# Editing a minibinder against a Bet v I/Major latex protein domain

The target is a Bet v I/Major latex protein domain-containing protein from Mesangiospermae.

Target sequence: MASQTIETHRAGAEVINGEATGKKRSSALLQELGLPKGLFPLDDIEEFGYNSASSFMWILHRKKKEHTFKKIKQTVSYATEITAFIEKGKLKKIAGVKTKELMLWLSVVEVYVEESSAGKITFKTGTGLSDSFDVSAFELDM

Starting binder: NFMSRADRKRFRKYIKIISSFIARLRALEESGDDDEEEEEELRYLLAEYMPQFAQFLEDQANKANQ

Folding the sequences together gives this model.
């Protein structure tokens, strides 16, 4: 069920179909823009899209996934459809990502790395709660 | 009487989370920002977190009686 938002941005976008190629390309885009490659630890990507003119990206994958980043003891859920606007050091207007806080899931709406705080990445929820972690927690081990 | 180090950390986390929701709700009301969806989400989250916090506090009180 690709959202209308994705369809609006599909024209002119780079679209990659395939699990290995989708993971490789999404990780490369993150790295190119100064974000950790392991922010989307998904092995079942069906489609990855990136529209450079609008800075819009999306990931479609088969199964909702809960992943625990062990270094920071945070569990993050990834819906089957993930969208965001991506720019240097930042993902914003994120949809499809939630973080678990005290047994409830909070929507993550923004993730960024500041130049003045290199080595730290900040997650912001739609409720105003934010927290910062070492970027090393989000490195790919492959 | 004493909470463990881990329980003190959980207590402070509850306070941080609940305070941030209340502060955001107040900011929406003061600004006159008409974002019904955000306000509904914040109220829902408070309604879910408050009973959890209350249960946590009750559990701490029960531990103090041991």
């Amino acid at each position: 069920m690709a959202s209308q938002t994705i369809e609006t941005h599909r024209a002119g976008a780079e679209v990659i179909n395939g699990e290995a190629t989708g993971k490789k390309r999404s990780s490369a885009l993150l790295q190119e823009l100064g974000l950790p490659k392991g922010l989307f630890p998904l092995d079942d990507i069906e489609e990855f899209g990136y529209n450079s003119a609008s800075s819009f990206m999306w990931i479609l994958h088969r199964k909702k996934k809960e992943h625990t980043f062990k270094k920071i003891k945070q569990t993050v859920s990834y819906a089957t459809e993930i969208t965001a606007f991506i720019e240097k050091g930042k993902l914003k207007k994120i949809a499809g990502v939630k973080t678990k806080e005290l047994m409830l899931w909070l929507s993550v709406v923004e993730v960024y790395v500041e130049e003045s705080s290199a080595g730290k990445i900040t997650f912001k929820t739609g409720t105003g709660l934010s927290d910062s972690f070492d970027v090393s927690a989000f490195e790919l081990d492959m | 009487n004493f909470m463990s180090r881990a329980d003190r950390k959980r207590f402070r986390k509850y306070i941080k989370i609940i305070s941030s929701f209340i502060a955001r709700l107040r900011a929406l009301e003061e600004s006159g920002d008409d974002d019904e969806e955000e306000e509904e989400e914040l109220r829902y989250l408070l309604a879910e977190y408050m009973p959890q916090f209350a249960q946590f506090l009750e559990d701490q009180a029960n531990k103090a009686n041991q």

None of these binders has been made or assayed, so every structure and binding effect here is a computed prediction.

## L42E

The starting binder, our first parent, has no reliable placement on the target, so its contacts are unknown. What happens when Leu42, in its second helix, becomes a charged glutamate?

The mutant is predicted to bind more weakly. Its placement is also uncertain, leaving the decline unexplained.

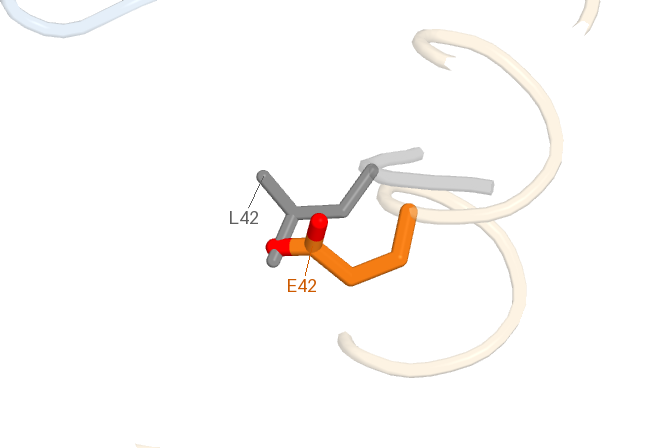
L42E, with the old binder overlaid on the new pose, the old side chain gray and the new one orange; target residues, blue in close-ups, are too distant to appear here. The close-ups each come from a single predicted structure, whose polar contacts are dashed; some don't hold up in repeat predictions, and the text doesn't count them.

## Y49R

What if the binder's aromatic Tyr49, also in helix 2, becomes a positive arginine?

Weaker binding is predicted, again without trustworthy contacts to show why.

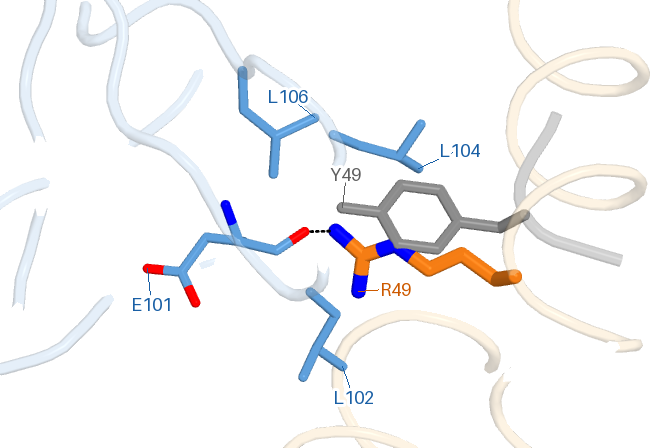
Y49R with target Glu101, Leu102, Leu104 and Leu106.

## R24Y + A47G

How does the binder fare with tyrosine for Arg24 in helix 1 and glycine for Ala47 in helix 2?

It is predicted to bind more weakly. Glycine can loosen a helix, but the pose remains unresolved and neither edit can be singled out.

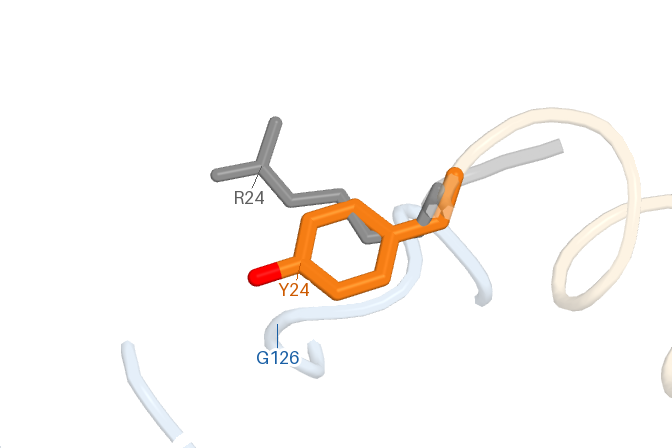
R24Y with target Gly126, the old binder overlaid on the new pose.

## K13Y

Does it matter if Lys13, in the binder's first helix, trades its charge for a tyrosine ring?

This mutant is predicted to bind more weakly, and its uncertain placement offers no explanation.

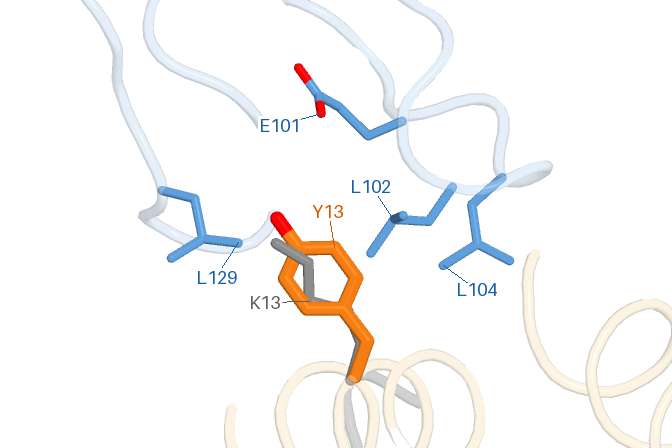
K13Y with target Glu101, Leu102, Leu104 and Leu129, the old binder overlaid on the new pose.

## R24E + L42F

What follows from reversing the charge of binder Arg24 with glutamate and enlarging Leu42 to phenylalanine?

The prediction is weaker binding, with no dependable pose to interpret. The starting binder remains the parent.

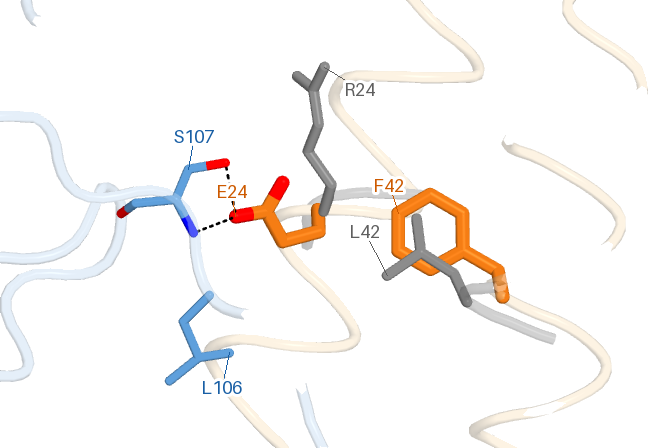
R24E + L42F with target Leu106 and Ser107, the old binder overlaid on the new pose.

## L42T

What if binder Leu42 becomes the smaller, more polar threonine?

The mutant is predicted to bind far more tightly and becomes the parent. A well-defined pose emerges, with Thr42 resting against target Thr127. Leucine, glutamate and phenylalanine (the last tried alongside another edit) are all larger, so a compact side chain may let the helix settle against this target loop.

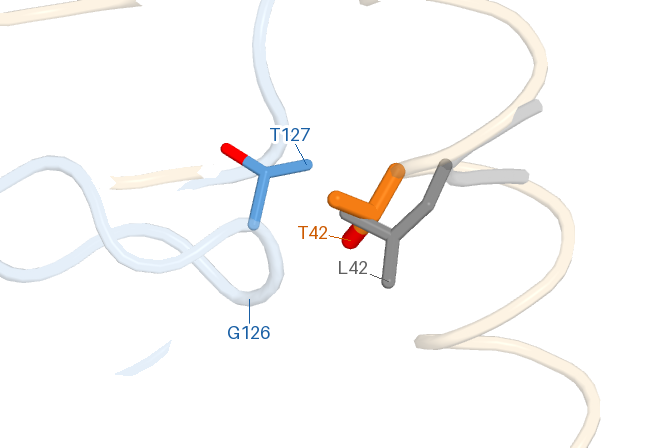
L42T with target Gly126 and Thr127.

## D35N + Q52L

Asp35, in the binder's loop, has no lasting target contact, while Gln52 in helix 2 grazes target Leu102 and Leu104. What do asparagine at 35 and leucine at 52 bring?

Tighter binding is predicted, and both edits carry forward. Leu52 nestles against target Met103 and Leu104, while Asn35 stays out of contact. Matching a nonpolar side chain to this greasy patch is the likely benefit, though the edits are not tried separately.

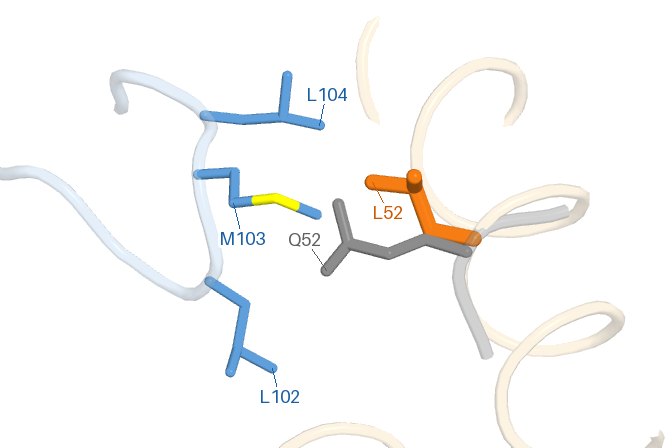
Q52L with target Leu102, Met103 and Leu104.

## A27K

Binder Ala27, in helix 1, makes no consistent contact with the target. Does lysine change anything?

Predicted binding is about the same, and the parent stays. Lys27 finds no steady partner either, which probably explains the indifference.

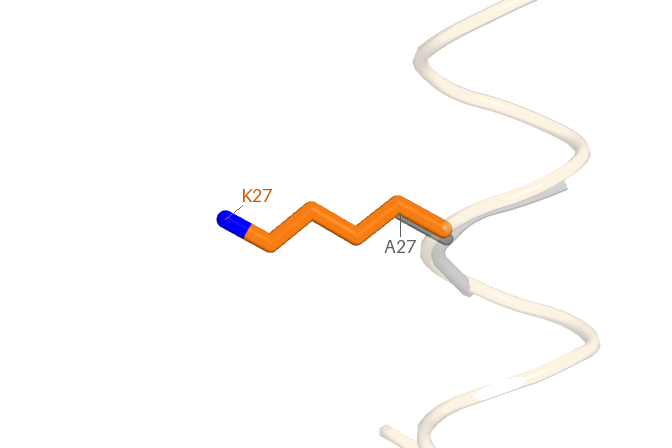
A27K, with no target residue near enough to draw.

## S20Q + R24Q + Y49M

Binder Ser20 brushes target residues 127–129. Arg24 hydrogen-bonds to the target's Gly126 backbone and lies against Thr127 and Gly128. Tyr49 hydrogen-bonds to the target's Glu101 backbone and covers Leu104 and Leu106. How do two glutamines and a methionine compare?

The mutant is predicted to bind far more weakly. Gln20 meets target Gly128 and Leu129, and Gln24 keeps the backbone bond but leaves Gly128. Met49 touches target Leu102 and Leu104, without the hydrogen bond or the Leu106 contact. Among other shifts, binder Lys13 loses its salt bridge to target Asp131. Removing tyrosine's ring and hydroxyl is a plausible cost, but all three edits may contribute.

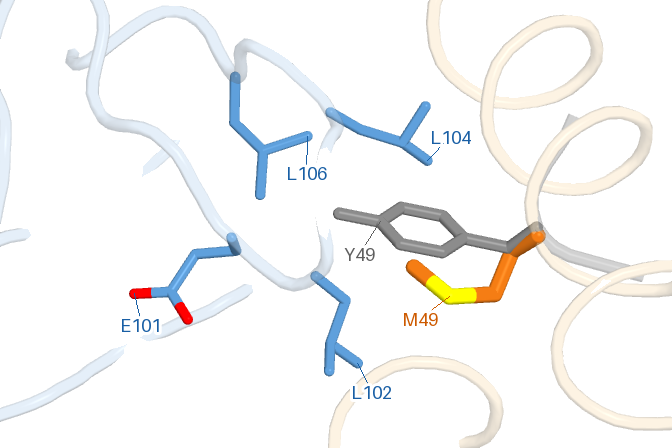
Y49M with target Glu101, Leu102, Leu104 and Leu106.

## K16R + S20V + E38A

Binder Lys16 lies on target Leu129, hydrogen-bonds to the Ser130 backbone and forms a salt bridge with Asp131. The binder's Ser20 only skims the surface, and its Glu38 touches target Gly126. What happens with arginine, valine and alanine, respectively?

This combination is predicted to bind more tightly and becomes the parent. Arg16 keeps both polar links, while Val20 sits against target Gly128 and Leu129. Ala38 has little contact, and binder Lys13 gives up target Asp131. Valine may fill the space over the target's glycine better than serine does, although its effect is not isolated.

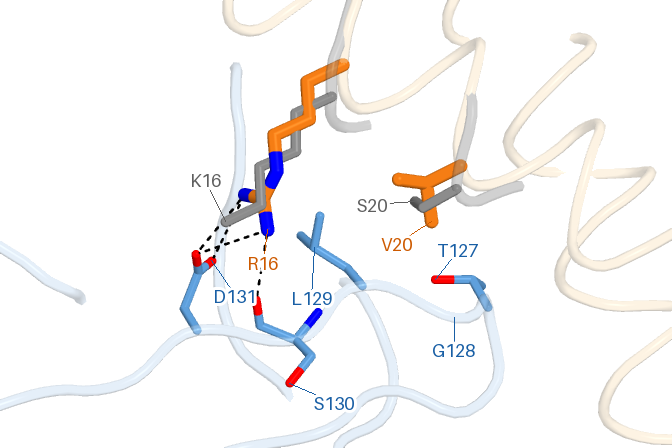
K16R + S20V with target Thr127 through Asp131.

## R16D + F21A

Binder Arg16 links to target Ser130 and Asp131, and binder Phe21 spans target Leu106 and Thr127. What if they become aspartate and alanine?

Far weaker binding is predicted. Asp16 loses both polar links and Ala21 scarcely reaches Thr127, though binder Lys13 regains Asp131. A negative charge near Asp131 and a gap left by the ring could both be responsible.

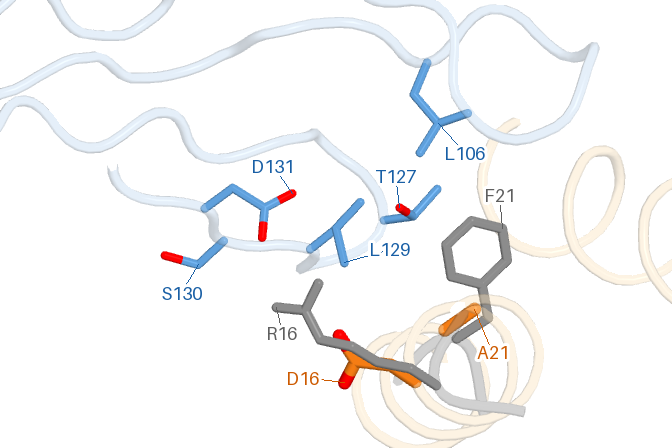
R16D + F21A with target Leu106, Thr127, Leu129, Ser130 and Asp131.

## R16Y + V20I + F21L

Alongside those Arg16 and Phe21 contacts, binder Val20 covers target Gly128 and Leu129. How do tyrosine at 16, isoleucine at 20 and leucine at 21 fare?

The mutant is predicted to bind far more weakly. Tyr16 keeps the backbone bond but cannot form the salt bridge, Ile20 loses target Leu129, and Leu21 loses target Leu106. Binder Glu41 also loses its hydrogen bonds to target Ser107. Together, these changes suggest that hydrophobicity alone cannot replace matching shape and charge.

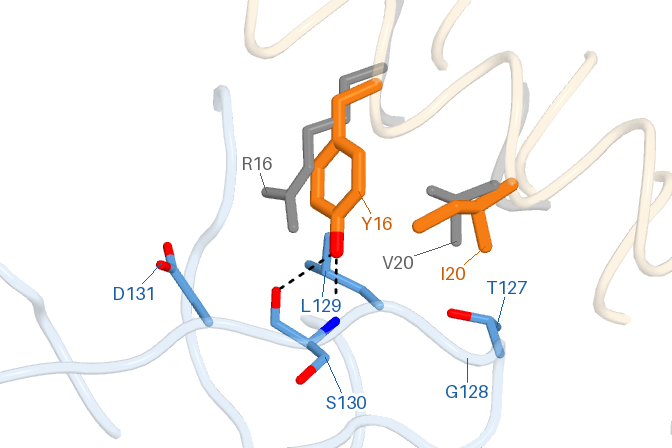
R16Y + V20I with target Thr127 through Asp131.

## A47G + Q60A

Neither Ala47 nor Gln60, in the binder's second helix, steadily touches the target. What comes of trimming them to glycine and alanine?

Predicted binding is essentially unchanged, presumably because both positions remain off the interface. The edits are not kept.

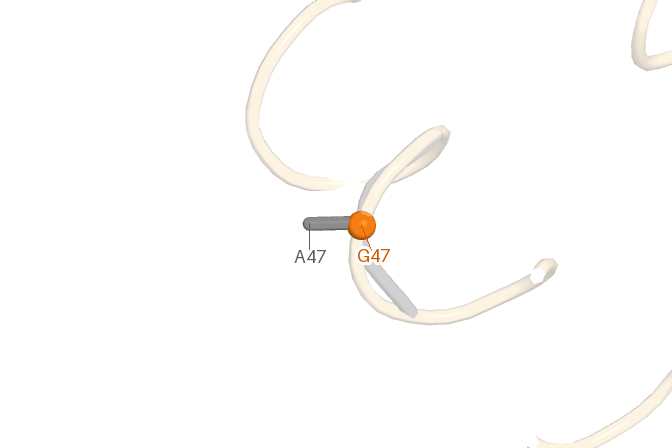
A47G, with no target residue near enough to draw.

## R10V + R24T + E41N

Binder Arg10 leans on target Leu102, and Arg24 holds the target's Gly126–Gly128 stretch. Binder Glu41 touches target Thr127 and hydrogen-bonds to both the backbone and side chain of Ser107. What do the shorter valine, threonine and asparagine do?

They give a mutant predicted to bind more weakly. Val10 hardly reaches Leu102, Thr24 shifts its backbone bond to Thr127, and Asn41 loses Ser107. Reduced reach is a likely common cause.

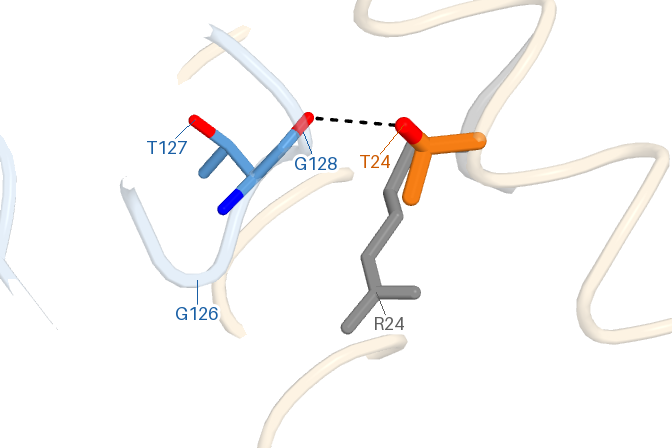
R24T with target Gly126, Thr127 and Gly128.

## K13N + F21Y

In this parent, Lys13 forms a salt bridge with target Glu101 and touches Leu102, while Phe21 rests on target Leu106 and Thr127. What if 13 becomes asparagine and 21 becomes tyrosine?

Binding is predicted to be far weaker. Asn13 loses the salt bridge. Tyr21 gains a hydrogen bond to Thr127 but leaves Leu106, and binder Glu41 loses its bonds to target Ser107. The added hydroxyl may displace the ring, though the lost charge pair could matter as much.

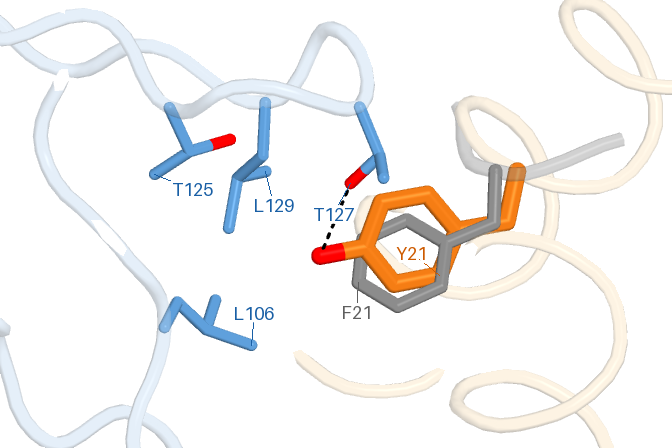
F21Y with target Leu106, Thr125, Thr127 and Leu129.

## N62K

Asn62, near the binder's C-terminus, has no regular target partner. Does lysine make a difference?

The mutant is predicted to bind about as tightly as the parent, which is retained. Lys62 likewise makes no lasting contact.

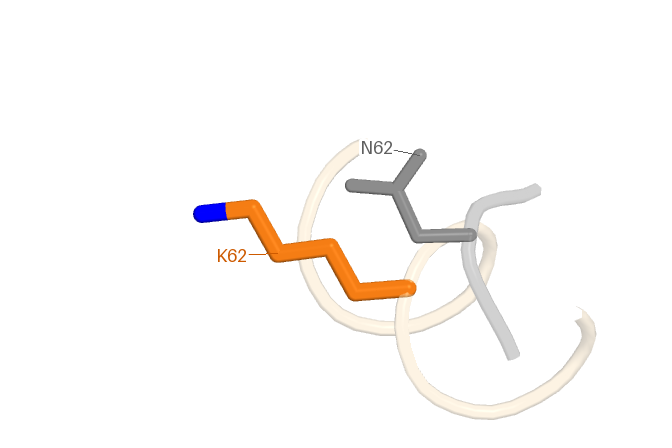
N62K, with no target residue near enough to draw.

## R10E + F21T + E41I

Binder Arg10 touches target Leu102, Phe21 covers target Leu106 and Thr127, and Glu41 bonds to target Ser107. How do glutamate, threonine and isoleucine serve in their places?

The mutant is predicted to bind far more weakly and can no longer be placed reliably. The reversed charge, missing ring and lost hydrogen-bonding group could each contribute.

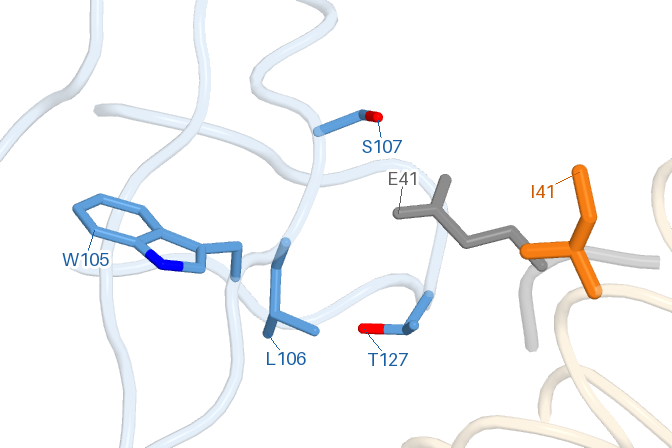
E41I with target Trp105, Leu106, Ser107 and Thr127.

## K16R + S20V + D35N + E38A + L42T + Q52L

The best design carries these six edits. It has a confidently modelled interface and is predicted to bind far more tightly than the starting binder.

Final binder: NFMSRADRKRFRKYIRIISVFIARLRALEESGDDNEEAEEETRYLLAEYMPLFAQFLEDQANKANQ

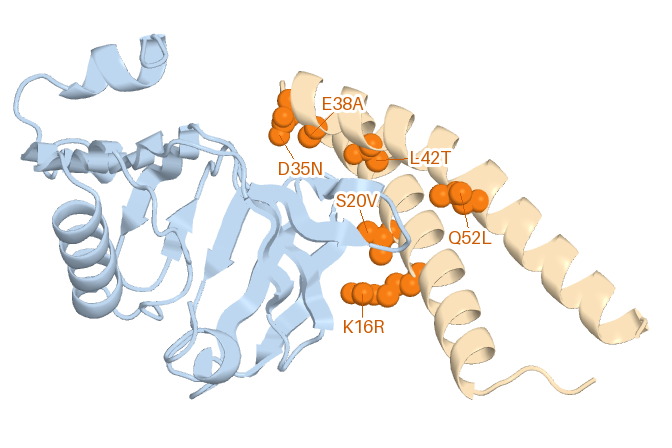
The final complex, with the target pale blue, the binder pale orange and side chains that differ from the start as orange spheres.

## What this target wants from a binder

The predictions favor two helices covering target residues 101–107 and 126–131. Binder Tyr14, Ile17, Val20, Phe21, Leu45, Tyr49 and Leu52 supply nonpolar surface for the target's leucine-rich patch. A compact threonine at binder position 42 gives the only gain traced to a single edit.

Around this core, the predictions favor long polar side chains on the binder: positive Lys13 and Arg16 for target Glu101 and Asp131, Arg24 for the target's Gly126 backbone, and Glu41 for target Ser107. Tyr49 adds a bond to the target's Glu101 backbone.

They disfavor larger residues at 42, replacing Phe21 or Tyr49, removing the positive charge at 13 or 16, and shortening Arg24 or Glu41, although most of this evidence comes from combined edits. Edits away from the interface, at 27, 47, 60 and 62, leave predicted binding little changed.